Side-chain replacements in a minibinder against a hydrogenase maturation protease

Target, a hydrogenase maturation protease from an unclassified Planctomycetota bacterium (possibly one domain of it): MASRVVIVGVGNPLARDEGLGPRAIAVLKRRGLPDGVKAIDAGTDLLAAIPDLEGAERAVLIDAVQAGCEAGTIHRLTLDELLRKAAGGSDWRSAHDLTVVAAVRLAEAAGTPLPPTVVFGVEPGEVGLGEGLTPAVEAALDELVETVLAEVGAAG

Starting minibinder: GLSREEIRALILFLLVQALRNYVDTAKDLGILSEEEIERKLKEVREKFESFKGDYDTPESVKSAIRFLRDMKDELIEDLRSN

The predicted pose of the binder on its target:
């Protein structure tokens, strides 16, 4: 039976705060998910999760995103807004923003376009060398997970 | 819709990004020698050259997506096993 909502974490756990997506997925799994909700660690881009998104009504994407705010700040935007920012040369800066755009386009070409998708982007403190989140991003993790659970439950 | 050429370019773009991430991570963590890195890059490039994607049907695009996923999983496993 296909999941109604799929939560996808994107990131690199070997690159400090770029590991936030995978880490959030691990926390969500430990807390338990509502019926019809699945959580996927997609690795470094959304493309890996495309097969799991077939038939889903909605998706939630979690990623580290620098938008000029303090580390740990949580941003919420729709996938449509992300695509417009990528096309418009905005201040939105993510290690994964171009790969997310590419994955969306490929999913469409594969005949499996993504369902309506909300993105939660968290401002990183450090990226690059090392495992583990910085304290500011670690501190934001509980709020992020609660916000994501509220998002998926609202349609519920 | 995207042309065959545009689809191929997106596939190649994603593969190159995965390889760059692999190299940067391996060097930043100091876990692989230059020789080990070059050997893995050669392996992946050879696998891509052997992959005969047409990029002209939804099924062929799904095959290319699976190929990319397999290559990314291999790169991540190489980093984690060292």
């Amino acid at each position: 039976m296909a999941s109604r909502v799929v939560i996808v974490g994107v990131g690199n756990p070997l690159a400090r705060d770029e590991g936030l997506g995978p880490r959030a997925i691990a926390v969500l799994k430990r807390r338990g998910l509502p019926d019809g909700v699945k959580a996927i660690d997609a690795g470094t881009d959304l493309l890996a999760a495309i097969p799991d998104l077939e038939g889903a009504e909605r998706a939630v994407l979690i990623d580290a995103v620098q938008a000029g705010c303090e580390a740990g700040t949580i941003h919420r935007l729709t996938l449509d807004e992300l695509l417009r920012k990528a096309a418009g040369g905005s201040d939105w800066r993510s290690a994964h923003d171009l790969t997310v755009v590419a994955a969306v386009r490929l999913a469409e070409a594969a005949g499996t376009p993504l369902p309506p998708t909300v993105v939660f982007g968290v401002e990183p403190g450090e990226v690059g060398l090392g495992e583990g989140l910085t304290p500011a991003v670690e501190a934001a993790l509980d709020e992020l997970v609660e916000t994501v659970l509220a998002e998926v439950g609202a349609a519920g | 819709g995207l042309s065959r050429e545009e689809i191929r370019a997106l596939i190649l773009f994603l593969l190159v990004q995965a390889l760059r991430n692999y190299v940067d991570t391996a060097k930043d963590l100091g876990i692989l020698s230059e020789e080990e890195i070059e050997r893995k890059l050669k392996e992946v490039r050879e696998k891509f050259e052997s992959f005969k994607g047409d990029y002209d049907t939804p099924e062929s695009v799904k095959s290319a997506i699976r190929f990319l996923r397999d290559m990314k999983d291999e790169l991540i496993e190489d980093l984690r096993s060292n």

All structures and outcomes below came from computational prediction, and none was measured in an experiment.

Step 1. K62R and K72R were made in helix 3 of the starting binder. K62 had formed a salt bridge with target E54 and touched A110, while K72 had hydrogen-bonded to target T44 and paired with D45. Predicted binding was about the same, and the starting design remained the parent. Both salt bridges disappeared, but R62 and R72 hydrogen-bonded to the target backbone at A110 and A42, respectively, which may have compensated.

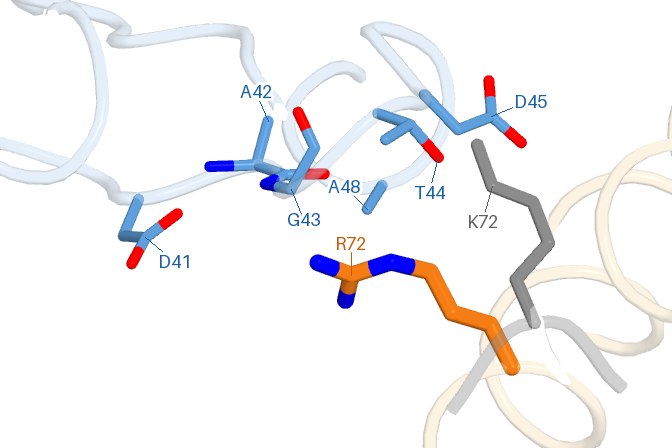
K72R near target A42, T44 and D45, with the old side chain gray, the new one orange and target residues blue. Throughout, dashed lines are the polar contacts of just the one model drawn; some don't hold up in repeat predictions, and the text doesn't count them.

Step 2. K62I and I65Q were combined in helix 3, where K62 had reached target E54 and A110, and I65 had rested against target L47 and L106. The variant was far inferior by the score and was dropped. It could not be placed reliably on the target. A polar amide between two leucines was a plausible cause, but the loss of the lysine could also have mattered.

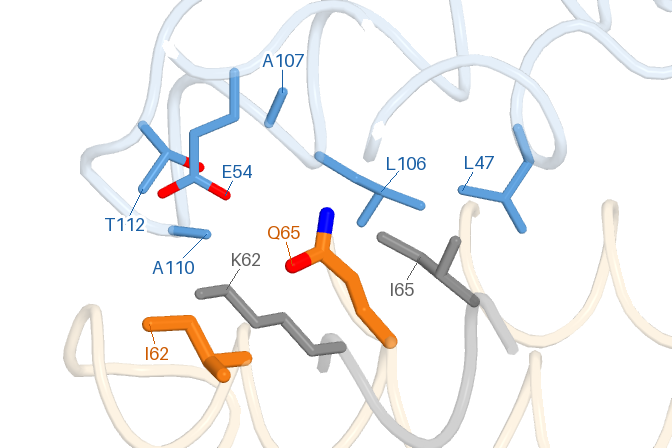
I65Q and K62I with target L47, E54, L106 and A110.

Step 3. D28Y replaced a helix 1 aspartate that had touched L129 in a target loop. The variant outperformed the parent in silico and became the new parent. Y28 lay against both target L129 and G130; an aromatic ring probably covered this leucine and glycine surface better than a short, charged side chain. Smaller contacts shifted elsewhere, including the loss of binder K72's hydrogen bond to target T44.

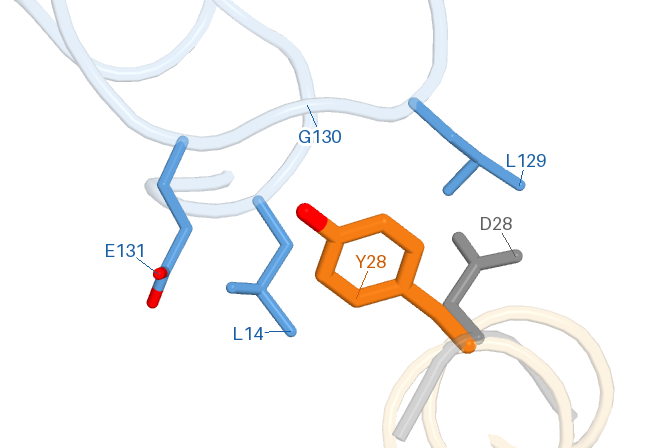
D28Y near target L129 and G130, with the old binder laid onto the new pose.

Step 4. L2M, in the binder's N-terminal loop, was paired with F13Y in helix 1. L2 had touched target R105, and F13 had covered target L98, T99 and A102. The pair was predicted to be harmless, with no gain to carry forward. M2 still reached R105, and Y13 kept L98 and T99 but lost A102. Retaining a ring at position 13 probably preserved most of the packing.

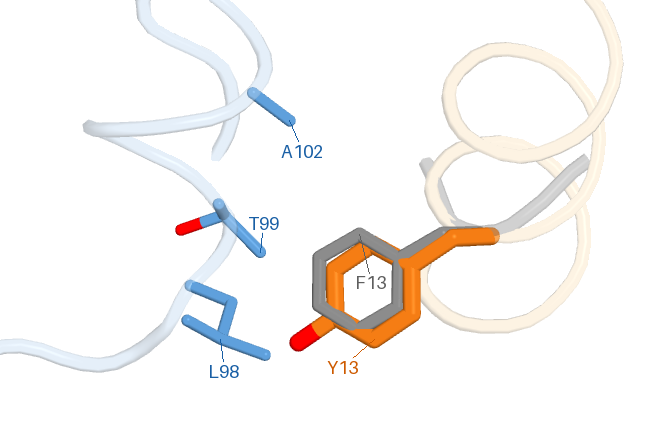
F13Y with target L98, T99 and A102.

Step 5. L2A shortened the loop leucine that had leaned on target R105. Predicted binding was essentially unchanged, and the parent stayed. A2 made no lasting contact with the target, suggesting that the leucine had contributed little.

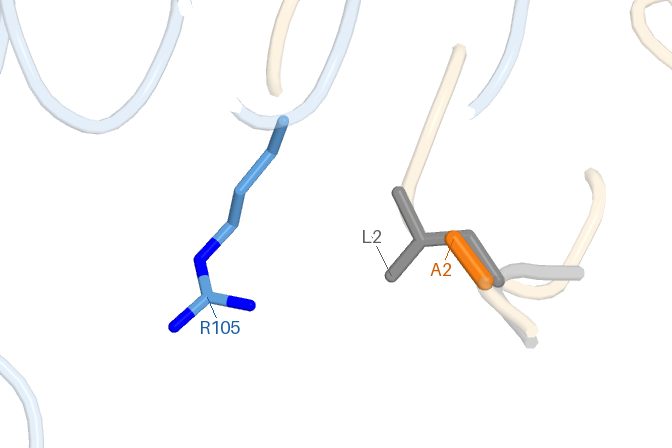
L2A near target R105.

Step 6. V61F and K62R were introduced together in helix 3. In the parent, V61 had sat against target A109 and A110, and K62 against A110. The pair was predicted to destabilize the complex severely and was rejected. No trustworthy bound arrangement emerged. Since K62R had been tolerated alongside K72R in step 1, suspicion fell on the bulky phenylalanine, though this step did not isolate it.

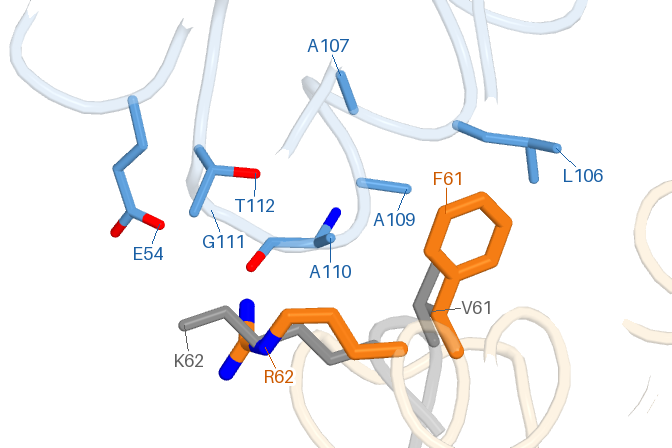
V61F and K62R near target L106, A109 and A110, with the variant laid onto the earlier design's pose.

Step 7. L2H put a polar ring in place of the loop leucine beside target R105. The variant was level with the parent by the score and was not kept. H2 touched target R105 and A109. With methionine, alanine and histidine all tolerated, this position appeared to be peripheral.

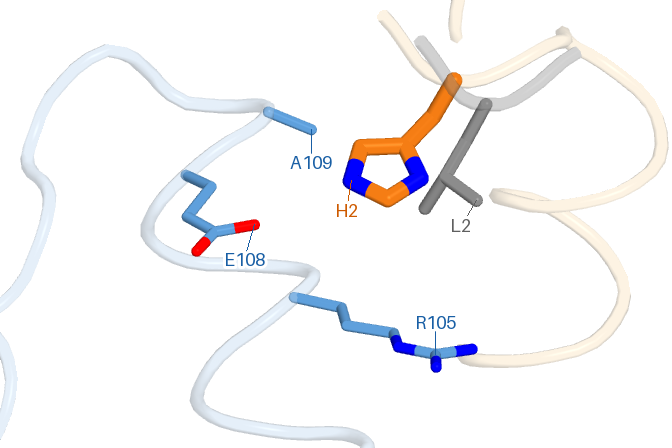
L2H with target R105, E108 and A109.

Step 8. I7Y and N21F added aromatic rings to helix 1. I7 had contacted target A109, while N21 had only grazed target N12 and T44. In silico the variant performed much like the parent, which was retained. Y7 kept A109, and F21 settled against target N12, P13 and T44. Other contacts came and went, with binder L68 and R69 both losing target L47, so gains and losses may have cancelled.

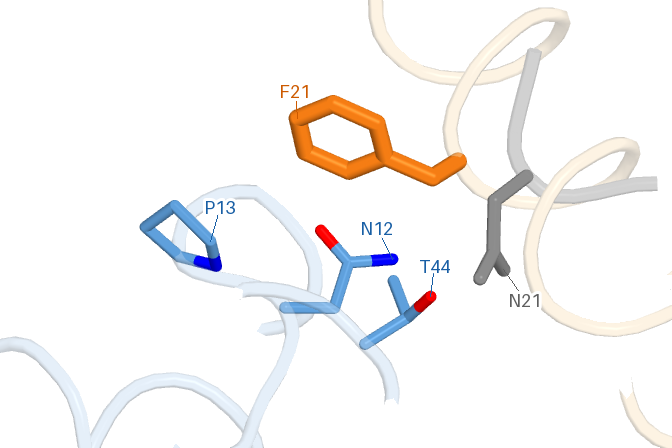
N21F with target N12, P13 and T44.

Step 9. V61F was made alone, enlarging the helix 3 valine that had faced target A109 and A110. Predicted binding was far weaker, and the replacement was discarded. The model again found no dependable binding position, so V61F was enough to account for step 6. Alanines let a neighboring helix approach closely, and there was probably no room for a phenyl ring.

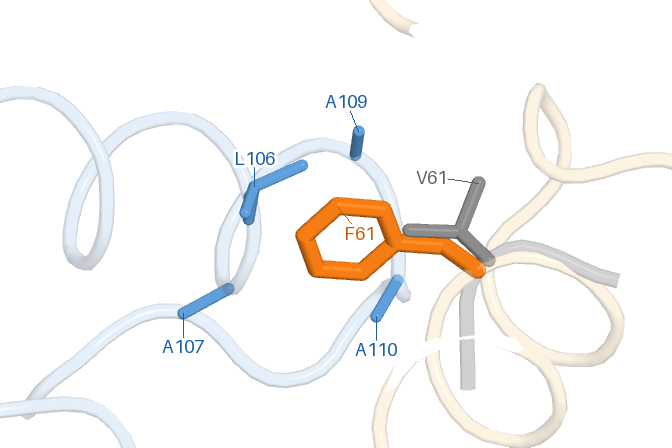
V61F near target L106, A109 and A110, with the variant laid onto the earlier design's pose.

Step 10. L14D and V61D placed acids in helices 1 and 3. Binder L14 had touched target D45, T99 and A102, and V61 had touched target A109 and A110. This combination was predicted to be very harmful and was dropped. Its placement was too uncertain to assign contacts. Burying carboxylates against largely nonpolar surface is costly, and target D45 may have repelled D14, but the two effects could not be separated.

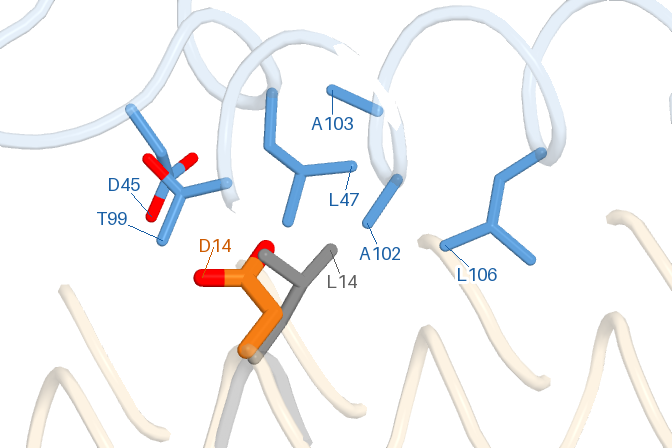
L14D near target D45, L47, T99 and A102, with the variant laid onto the earlier design's pose.

Step 11. L10T changed a helix 1 leucine that had nestled among target A102, R105 and L106. The variant underperformed in silico, so the parent stood. T10 kept A102 and L106 but no longer reached R105. The shorter, more polar threonine probably filled this stretch of the target helix less well.

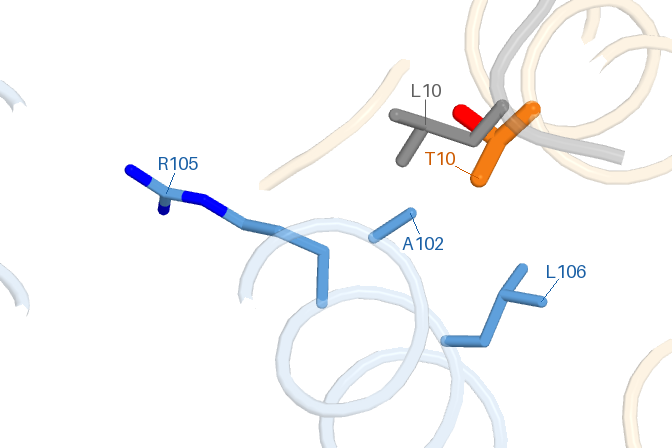
L10T with target A102, R105 and L106.

Step 12. N21Q in helix 1 was combined with P58V in helix 3. N21 had been in marginal contact with target N12 and T44, and P58 had touched target A110. The replacements were predicted to leave the complex about as stable and were not adopted. Q21 hydrogen-bonded to T44, and V58 kept the A110 contact. The added bond brought no evident benefit, perhaps because water could satisfy those groups equally well.

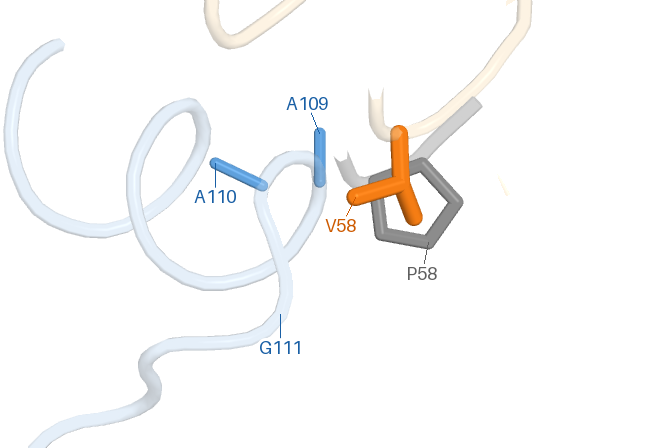
P58V with target A109, A110 and G111.

Step 13. T25N in helix 1 was paired with F48Y in helix 2. T25 had touched L14 in a target loop, whereas F48 had no persistent target contact. The variant was superior by the score and became the parent, carrying both replacements along with D28Y. N25 kept target L14 and added a hydrogen bond to target N12, while Y48 stayed off the interface. Binder V61 also gained target L106, and binder I65 traded target L47 for I50. The new hydrogen bond offered a plausible explanation, but an indirect effect of F48Y could not be excluded.

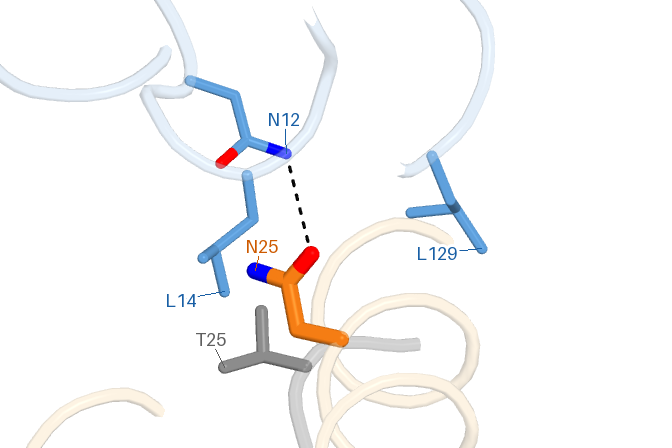
T25N with target N12, L14 and L129.

Step 14. Y28R replaced the helix 1 tyrosine, which by then lay across target L14, L129 and G130. Predicted binding was weaker, and Y28 was kept. R28 touched only L129, as the original aspartate had. Both charged residues did worse than tyrosine, suggesting that this site rewarded broad ring packing over charge of either sign.

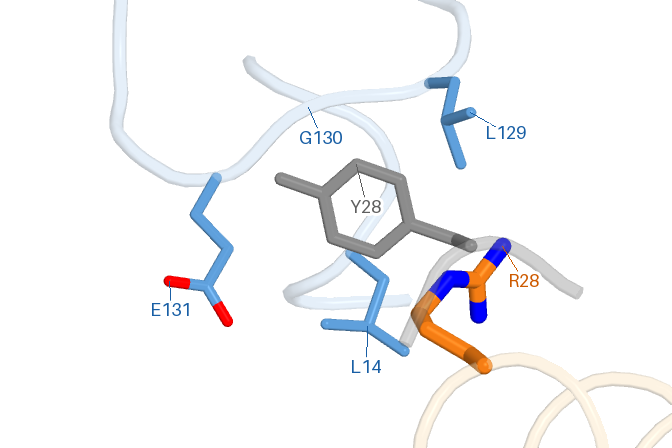
Y28R with target L14, L129, G130 and E131.

Step 15. Y22N in helix 1 was combined with K72I in helix 3. Y22 had not engaged the target, while K72 had a salt bridge with target D45 and a hydrogen bond to the backbone of target A42. The variant was markedly inferior by the score and was rejected. I72 merely brushed D45, N22 made no contact, and binder V61, I65 and L68 lost target L106, I50 and L47, respectively, although I65 regained L47. Unlike the arginine in step 1, isoleucine offered this polar loop neither charge nor a side-chain hydrogen bond. That may have explained the drop, but Y22N could also have disturbed the binder's fold.

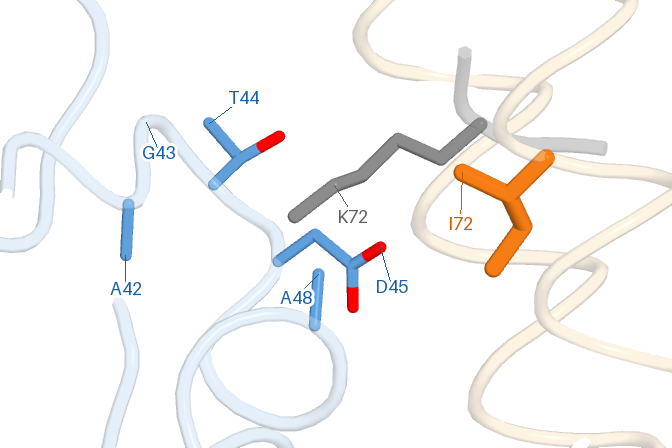
K72I with target A42, T44 and D45.

Step 16. R66E and E74D changed two helix 3 residues, neither of which had regularly touched the target. They were predicted to be harmless but offered no advantage, so the parent stayed. Both new side chains also remained out of contact, probably explaining why even a charge reversal mattered so little.

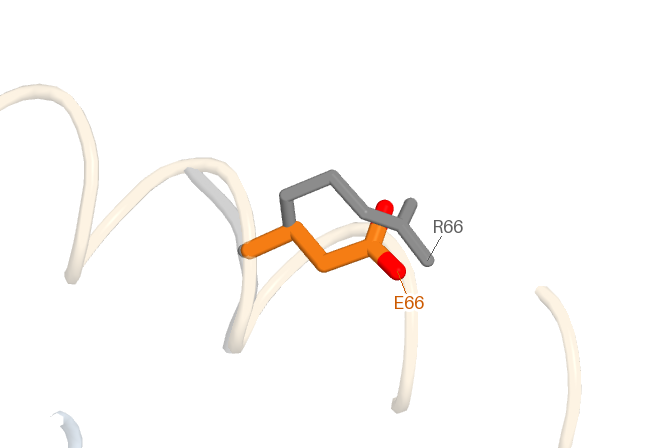
R66E, with no target residue close enough to be drawn.

Step 17. V44I enlarged a helix 2 valine lying away from the interface. Predicted binding hardly moved, and the replacement was not kept. I44 did not reach the target either, and the binder apparently accommodated the extra carbon.

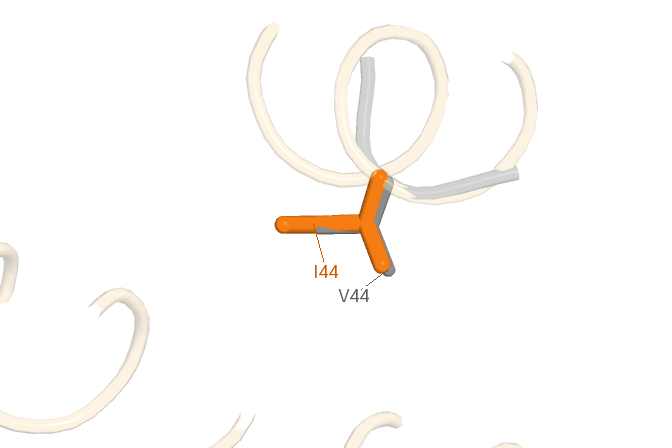
V44I, with no target residue near enough to be shown.

Step 18. I11V trimmed a helix 1 isoleucine that had rested on target L106. The variant matched the parent in silico and did not displace it. V11 still touched L106, so the smaller branched side chain seemed sufficient.

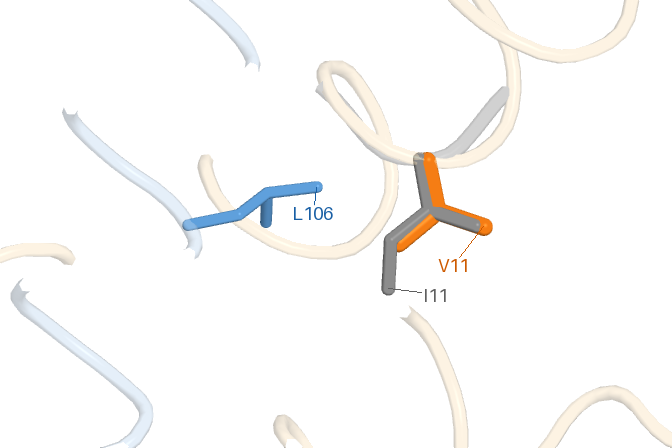
I11V with target L106.

The best design overall came from step 13. It carried T25N, D28Y and F48Y and was far superior to the starting binder by the score, with a confidently predicted interface.

Final minibinder: GLSREEIRALILFLLVQALRNYVDNAKYLGILSEEEIERKLKEVREKYESFKGDYDTPESVKSAIRFLRDMKDELIEDLRSN

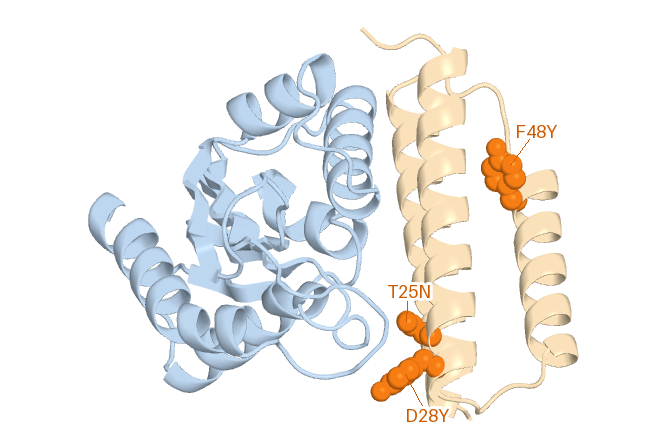
The final complex, with the target pale blue, the binder pale orange and the side chains that differ from the start as orange spheres.

The predictions favored nonpolar side chains from binder helices 1 and 3 against target L47, I50 and the helix running from L98 to A110. Binder L10, F13, L14, V61 and I65 carried much of this surface. Leucine was preferred to threonine at position 10, and position 61 needed to stay compact. Binder positions 2, 7, 11, 13, 21 and 58 tolerated the alternatives tried.

At the target's loops, the predictions favored an aromatic ring at binder position 28, covering target L14, L129 and G130. With less certainty, because the replacements came in pairs, they also favored asparagine at position 25 to hydrogen-bond with target N12, and lysine or arginine at position 72 near target A42 and D45. The choices to avoid on this computed evidence were a bulky ring at 61, a charged residue at 28 and, more tentatively, polar or acidic side chains at binder positions 14, 61 and 65 or a nonpolar one at 72.